# Swapping side chains on a minibinder for RbcX

The target is the chaperonin-like RbcX protein from Streptophyta.

Target sequence: MFVPGFGEKSPEAKAADSLHNFFTFTALKIVLSQLQSYNPDAYKDLMEFAQKSPLKDGDEFVHQLMRVSPQHKTLAMRILEVRSAYASEDFEWDNVQKLSKKRMEESNTKVLREFLQQSSGMS

Starting minibinder: MSKLWKNLKERMKEPPEEIKELIEYYLKSGNKEKAEKVAKLYAKLEEKKKKIMEELEEEEEEEQ

The two are predicted to dock like this:
Amino acid sequence: MFVPGFGEKSPEAKAADSLHNFFTFTALKIVLSQLQSYNPDAYKDLMEFAQKSPLKDGDEFVHQLMRVSPQHKTLAMRILEVRSAYASEDFEWDNVQKLSKKRMEESNTKVLREFLQQSSGMS
Amino acid sequence: MSKLWKNLKERMKEPPEEIKELIEYYLKSGNKEKAEKVAKLYAKLEEKKKKIMEELEEEEEEEQ
């Protein structure tokens, strides 16, 4: 059976994608605010990276951040931790919540797998 | 002044438009209950956006 290429997302999927990006960049802002007080050197590094980013696709942002240096990998993991904590506030939504949660879990798993591979030298 | 703050302020000016579109979708479908649930999310996103903007303004003054 041939399945044609997909070209459109449901309204729920579009909303979940948009929410995913919103949470990612909200987490970036929160991490920057924390670093400004607690670790000014890391704040400067993250701010410099973010200034060169289009701030458009949250997963792409995190992926590129992880490729810069070991210190930036740590910042990326912090962003994911804050994103997960922030997004865990209670939303009782049918499909949008399920899709957003699923996408976040998939994103976290991919980033963690890449982090461990690069840190361990398995790649 | 950091270009990052200007970019983030611009992106936080409105809630994600896809959420508004979903509300309209459910209203047109006659699913008032789901439309109300999504409208609550919309209001929560607005509240979170406002809180973040306030934090950015406070960061203009250093804290010890």

All structures and binding outcomes here are computed, and none has been tested by experiment.

## Helix 1 at the target's P11 and E12

The interaction between the target and the P16G+L22R variant was predicted to suffer. In the starting design, the binder's L22 rested against the target's P11 and E12, while its P16 grazed the target's S18 and F22. The variant could not be placed reliably. A charged arginine may suit that shallow contact poorly, and glycine can loosen a helix, but the two effects could not be separated.

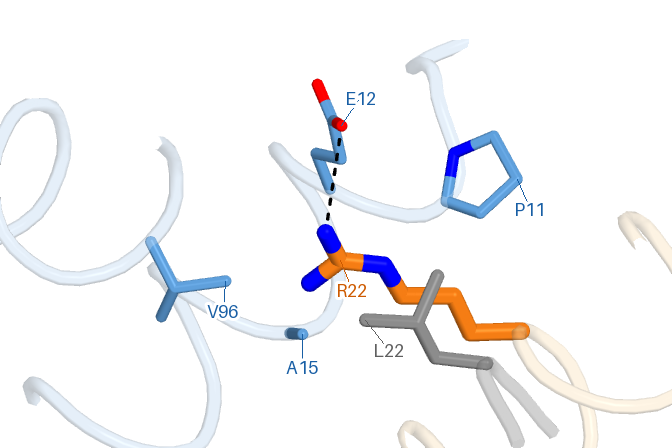
L22R near the target's P11, E12 and A15, with the old side chain in gray, the new one in orange and target residues in blue. Only one of the repeated predictions is pictured each time, with dashes for its possible hydrogen bonds; a bond that most other predictions lack is treated as absent in the text.

Predicted affinity fell after L22Y alone, again with no dependable model of the complex. Tyrosine is bulkier and more rigid than leucine, so the surface around the target's P11 and E12 may favor a compact aliphatic side chain.

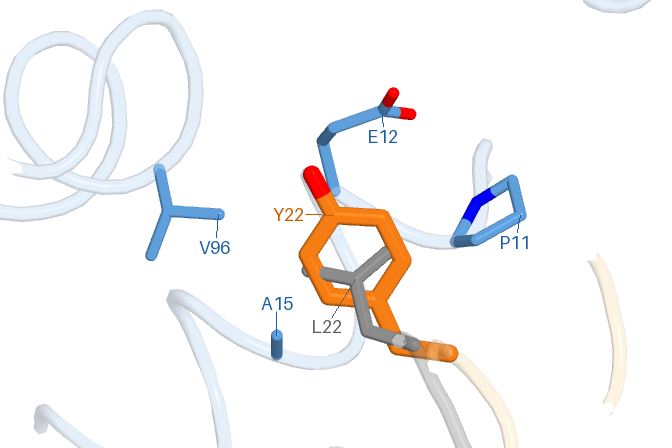
L22Y beside the target's P11, E12, A15 and V96.

Relative to the parent sequence, still the starting design, M12I+L22P weakened the modelled association and left the binder's placement uncertain. The binder's M12 had lain against the target's F22 and K29. Proline at binder position 22 could both remove the leucine contact and distort helix 1, though M12I may have contributed. None of these swaps was kept.

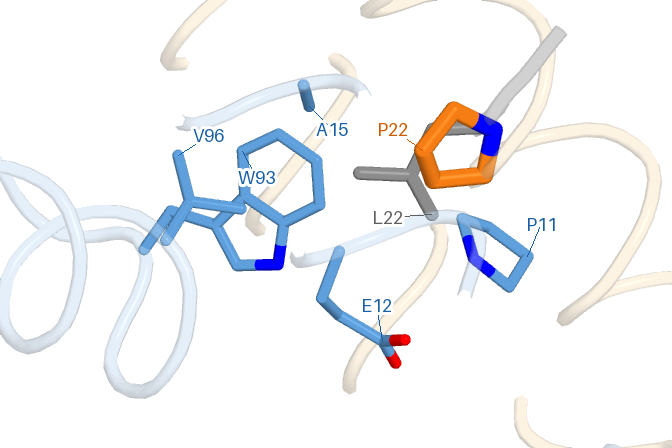
L22P with the target's P11, E12, A15, W93 and V96.

## Contacts along both helices

K3R+R11Q came out as affinity-neutral in the prediction and was not adopted. Neither lysine nor arginine at binder position 3 made lasting contact. Like the binder's R11, Q11 leaned on the target's L55 and hydrogen-bonded to its backbone, a job that needs a donor but no charge.

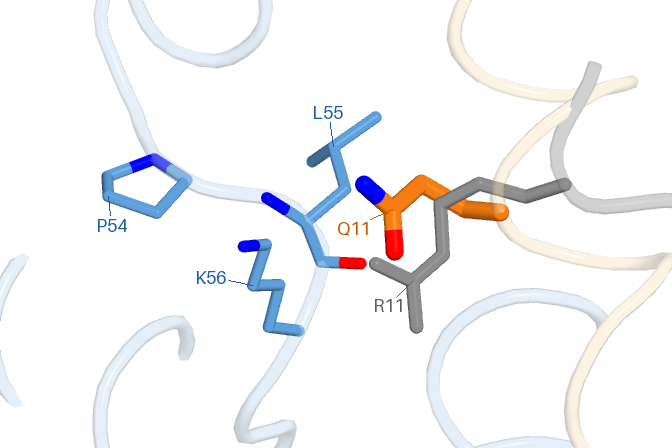
R11Q next to the target's P54, L55 and K56.

K34E+L41F seemed to diminish predicted affinity and was dropped. The binder's K34 had no consistent partner, whereas its L41 nestled against the target's F91 and W93. Phenylalanine might crowd those rings, but with no trustworthy pose, the charge reversal at position 34 could not be ruled out.

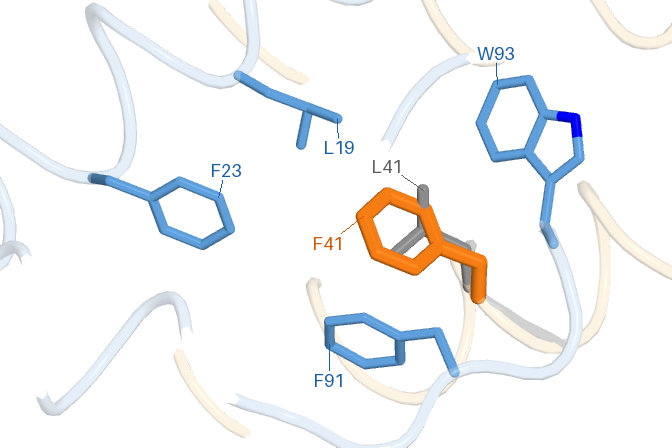
L41F among the target's L19, F23, F91 and W93.

The L4F+P15N change seemed to help greatly in the model, and this variant became the parent sequence. The binder's L4 had reached the target's M47 and A50. F4 kept those contacts and added L28, L32, Q51 and L55, suggesting that the ring filled a largely hydrophobic pocket that leucine left partly empty.

Binder position 15 made no stable contact before or after, but removing a proline could have relaxed helix 1, so the credit cannot be divided. Along that helix, the binder's R11 gained a hydrogen bond to the target's K56 backbone, its M12 traded the target's K29 for F25, and its L22 reached the target's A15.

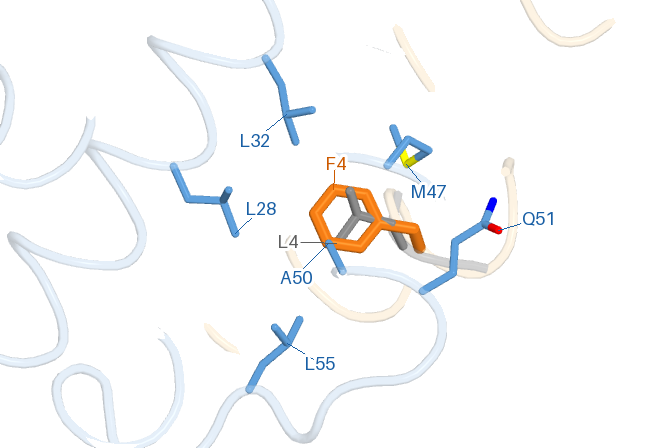
L4F with the target's L28, L32, M47, A50, Q51 and L55.

The K48E variant was predicted to interact less well with the target and was set aside. The binder's K48 had lain along the target's Y86 and F91, while E48 made only a hydrogen bond to Y86. Losing the F91 contact and bringing a negative charge near the target's E89 and D90 are both plausible costs.

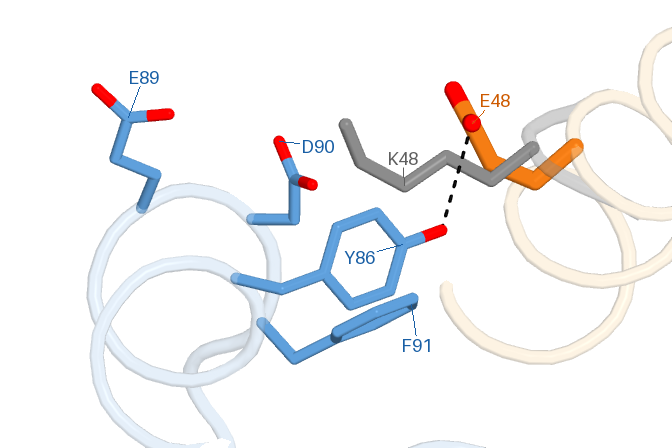
K48E near the target's Y86, E89, D90 and F91.

Computed affinity was reduced after F4Y+K37Q, so the parent sequence stayed. The binder's Y4 still met the target's M47, A50 and Q51 but lost L28, L32 and L55, perhaps because its hydroxyl was hard to bury. The binder's Q37 also gave up the salt bridge that K37 had made with the target's D94. Either loss could have mattered.

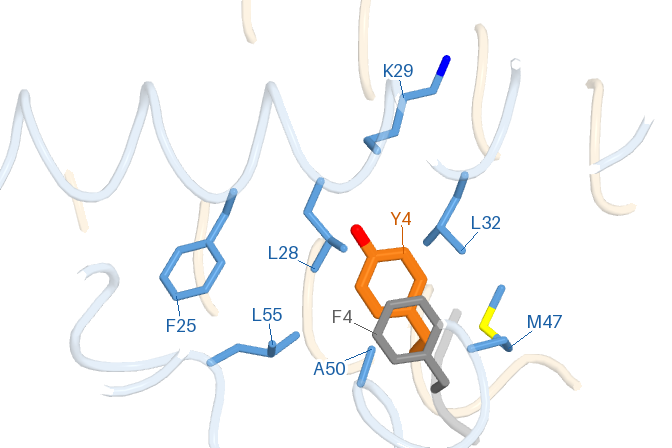
F4Y with the target's F25, L28, K29, L32, M47, A50 and L55.

Compared with the parent sequence, I19Q+E55R sharply weakened the predicted association and was discarded. The binder's I19 had sat against the target's A15 and L19, and its E55 had formed a salt bridge with the target's K29. No reliable pose emerged, but the chemistry offers two suspects: a polar amide on a nonpolar patch, and an arginine facing a lysine.

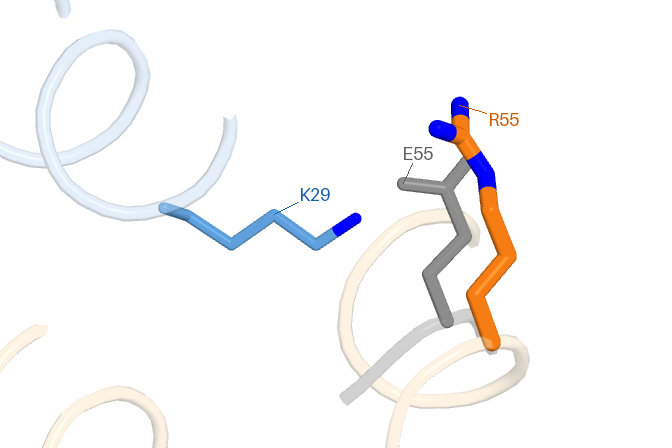
E55R near the target's K29, with the variant laid onto the earlier design's pose.

I52S was modelled as strongly affinity-reducing and was not kept. The binder's I52 had covered the target's F22 and T26, and with serine there the binder had no convincing placement. A small polar side chain probably could not replace that hydrophobic contact.

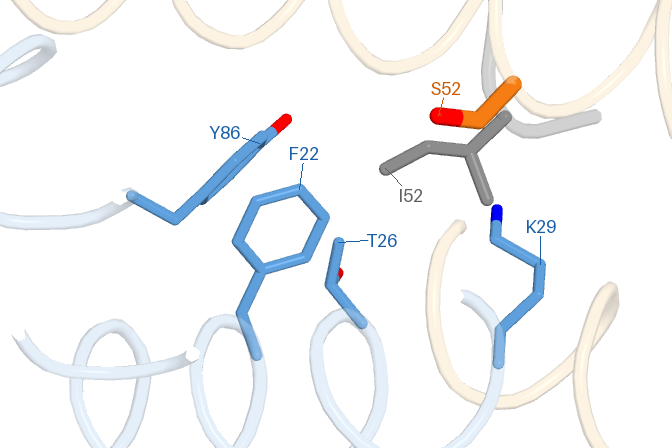
I52S with the target's F22, T26, K29 and Y86.

## The N-terminus and the target's aromatic patches

M1S seemed to enhance predicted affinity and was carried into the parent sequence. The binder's M1 had touched the target's M47, whereas S1 only brushed M47 and Q51. Far away, the binder's L41 exchanged the target's W93 for Q97. Serine can cap the start of a helix, but the contacts themselves did not explain the gain.

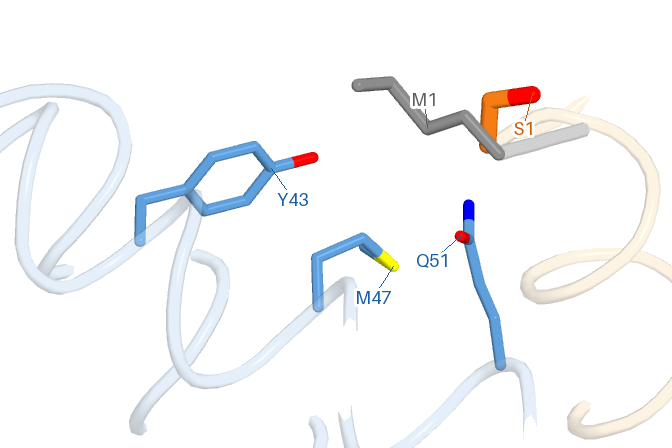
M1S beside the target's Y43, M47 and Q51.

The N7E+K37I change seemed to hurt badly in the model and was rejected. Binder position 7 skimmed the target's L55 before and after, and position 37 moved from a faint contact with the target's D94 to one with E92. More strikingly, the binder's L41 and K44 both lost the target's F91, and K44 lost its hydrogen bond to the target's D90 backbone. Replacing lysine with isoleucine beside this acidic loop may have unsettled helix 2, though N7E could share the blame.

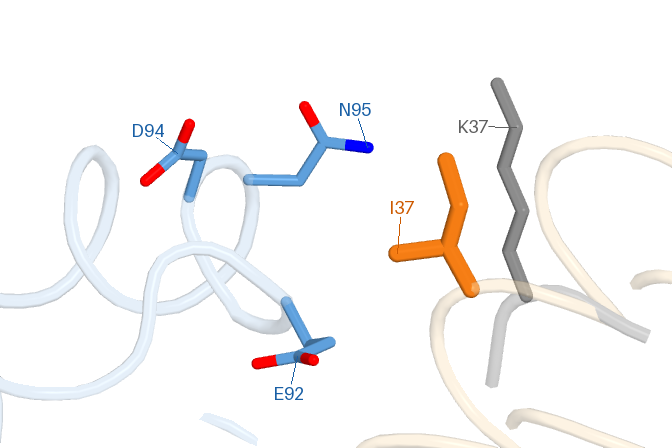
K37I near the target's E92, D94 and N95.

The modelled interaction benefited from M12L+P16V, which became the new parent sequence. The binder's L12 kept methionine's contacts with the target's F22 and F25 but let go of T26. Its V16 settled against the target's F22, where proline had only glanced off S18. Together they may have given the aromatic rings a better nonpolar partner, and losing the proline may have steadied the helix. Elsewhere, the binder's E59 gained a salt bridge to the target's K29, while a few peripheral contacts faded.

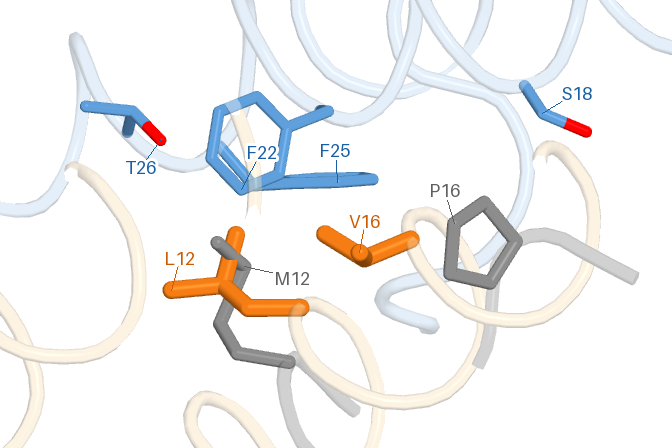
M12L+P16V with the target's S18, F22, F25 and T26.

## The target's S18 to K29 helix and nearby loops

Predicted affinity declined after N7E+I52S, and the pair was left behind. Binder position 7 remained only lightly in touch with the target's L55. The binder's I52 had contacted the target's T26, but S52 merely grazed K29. The binder also lost its E59 salt bridge to the target's K29 and its F4 contact with the target's L28.

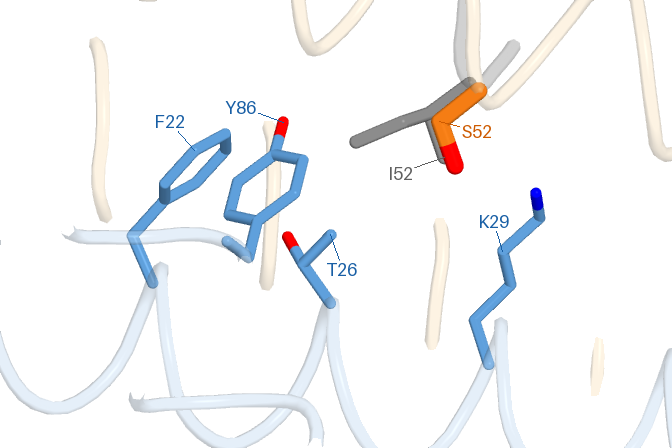
I52S, from the N7E+I52S variant, near the target's F22, T26, K29 and Y86.

Against the same parent sequence, E18D+I52S weakened the computed association and was also dropped. The binder's D18 preserved the contact and hydrogen bond that E18 had made with the target's S18. Its S52 hardly reached the target's T26 and K29, and the E59 salt bridge disappeared again, making the serine the likelier cause.

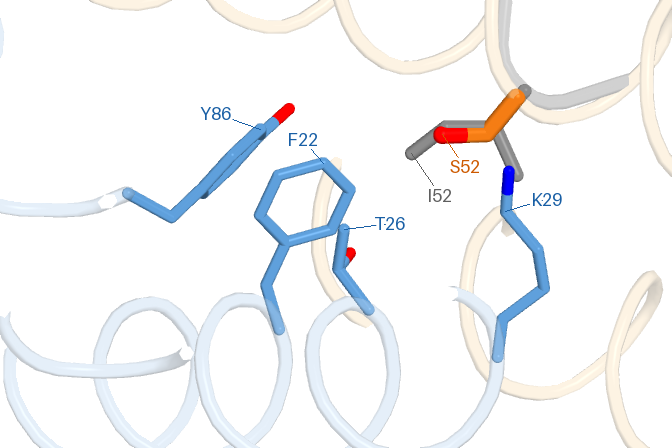
I52S, from the E18D+I52S variant, near the target's F22, T26, K29 and Y86.

R11Q alone was predicted to be affinity-neutral, so arginine stayed. The binder's Q11 still lay along the target's F25, L55 and K56, with its hydrogen bond moving from the L55 backbone to K56. The binder's E14 also picked up a salt bridge to that lysine. A long polar side chain seemed sufficient here, charged or not.

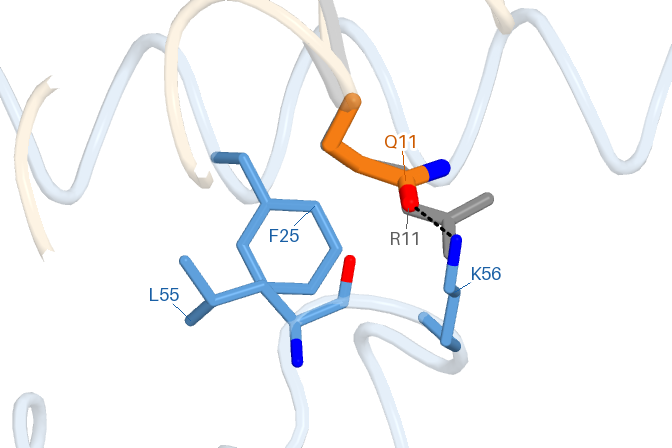
R11Q beside the target's F25, L55 and K56.

I52S alone seemed to lower predicted affinity, though less severely than in the earlier parent sequence, and isoleucine was retained. The contact with the target's T26 vanished, as did the bridge between the binder's E59 and the target's K29. The serine was therefore enough to account for a setback like those seen with N7E+I52S and E18D+I52S.

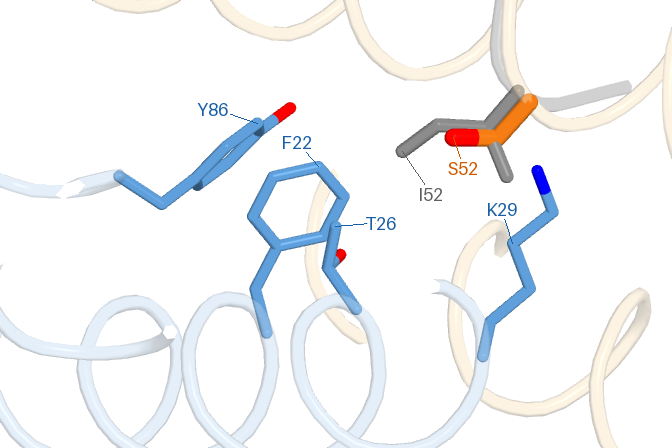
I52S alone with the target's F22, T26, K29 and Y86.

The I19V+L56I change seemed to do little in the model and was not taken up. The binder's V19 only skimmed the target's A15, S18 and L19, where I19 had rested on A15. Its I56 met the target's K29 just as L56 had. The binder's W5 and K49 gained contacts while its L8 and E59 lost some, so these conservative swaps may have redistributed the contacts at little net cost.

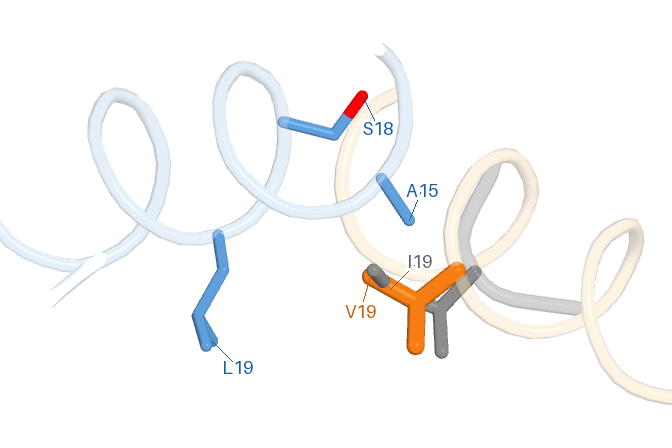
I19V near the target's A15, S18 and L19.

The predicted interaction was essentially unaffected by K48H, which left the parent sequence in place. The binder's H48 lost lysine's salt bridge to the target's E89, but kept contact with Y86 and F91 and hydrogen-bonded to Y86. Taken with K48E, this suggested that covering those rings and avoiding negative charge mattered more than the bridge itself.

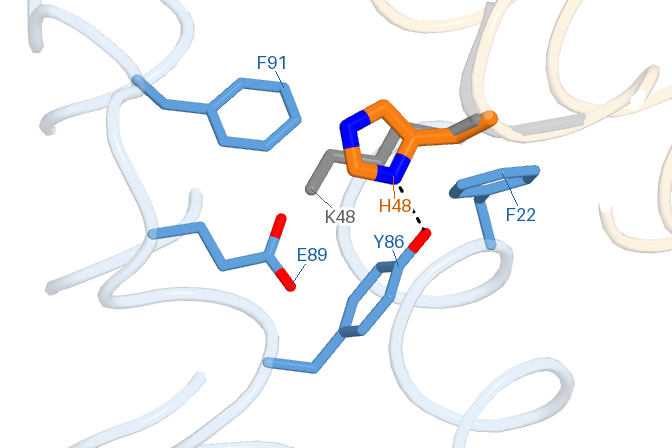
K48H with the target's F22, Y86, E89 and F91.

## The whole interface

The best design overall combined M1S+L4F+M12L+P15N+P16V. It had a confidently modelled interface and was predicted to bind far better than the start.

Final sequence: SSKFWKNLKERLKENVEEIKELIEYYLKSGNKEKAEKVAKLYAKLEEKKKKIMEELEEEEEEEQ

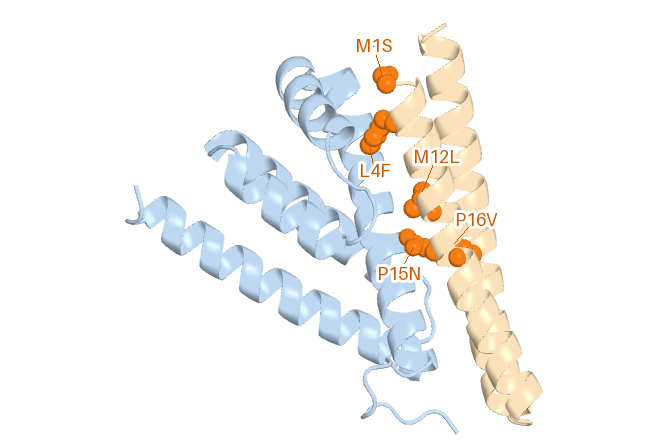
The final complex, with the target in pale blue, the binder in pale orange and side chains that differ from the start as orange spheres.

The predictions favored a binder that covers the target's nonpolar patches with well-fitting side chains. On helix 1, that meant phenylalanine at position 4 in the pocket around the target's L28, L32 and M47, leucine and valine at 12 and 16 against the target's F22, and leucine at 22 over the target's P11, E12 and A15. Support for positions 4, 12 and 16 came from paired swaps. On helix 2, the models favored isoleucine at 52 against the target's T26 and, less certainly, leucine at 41 beside the target's F91.

Polar positions were more flexible. Binder position 11 accepted arginine or glutamine by the target's L55 and K56, and position 48 accepted lysine or histidine by the target's Y86 and F91. The best model also paired the binder's E55 and E59 with the target's K29, and its K44 with the target's D90 backbone.

The predictions most clearly disfavored tyrosine at binder position 22, glutamate at 48 and serine at 52. Paired swaps also argued for caution with a hydroxyl on the ring at 4, a polar residue at 19, a positive charge at 55, and removing the lysine at 37 beside the target's acidic loop.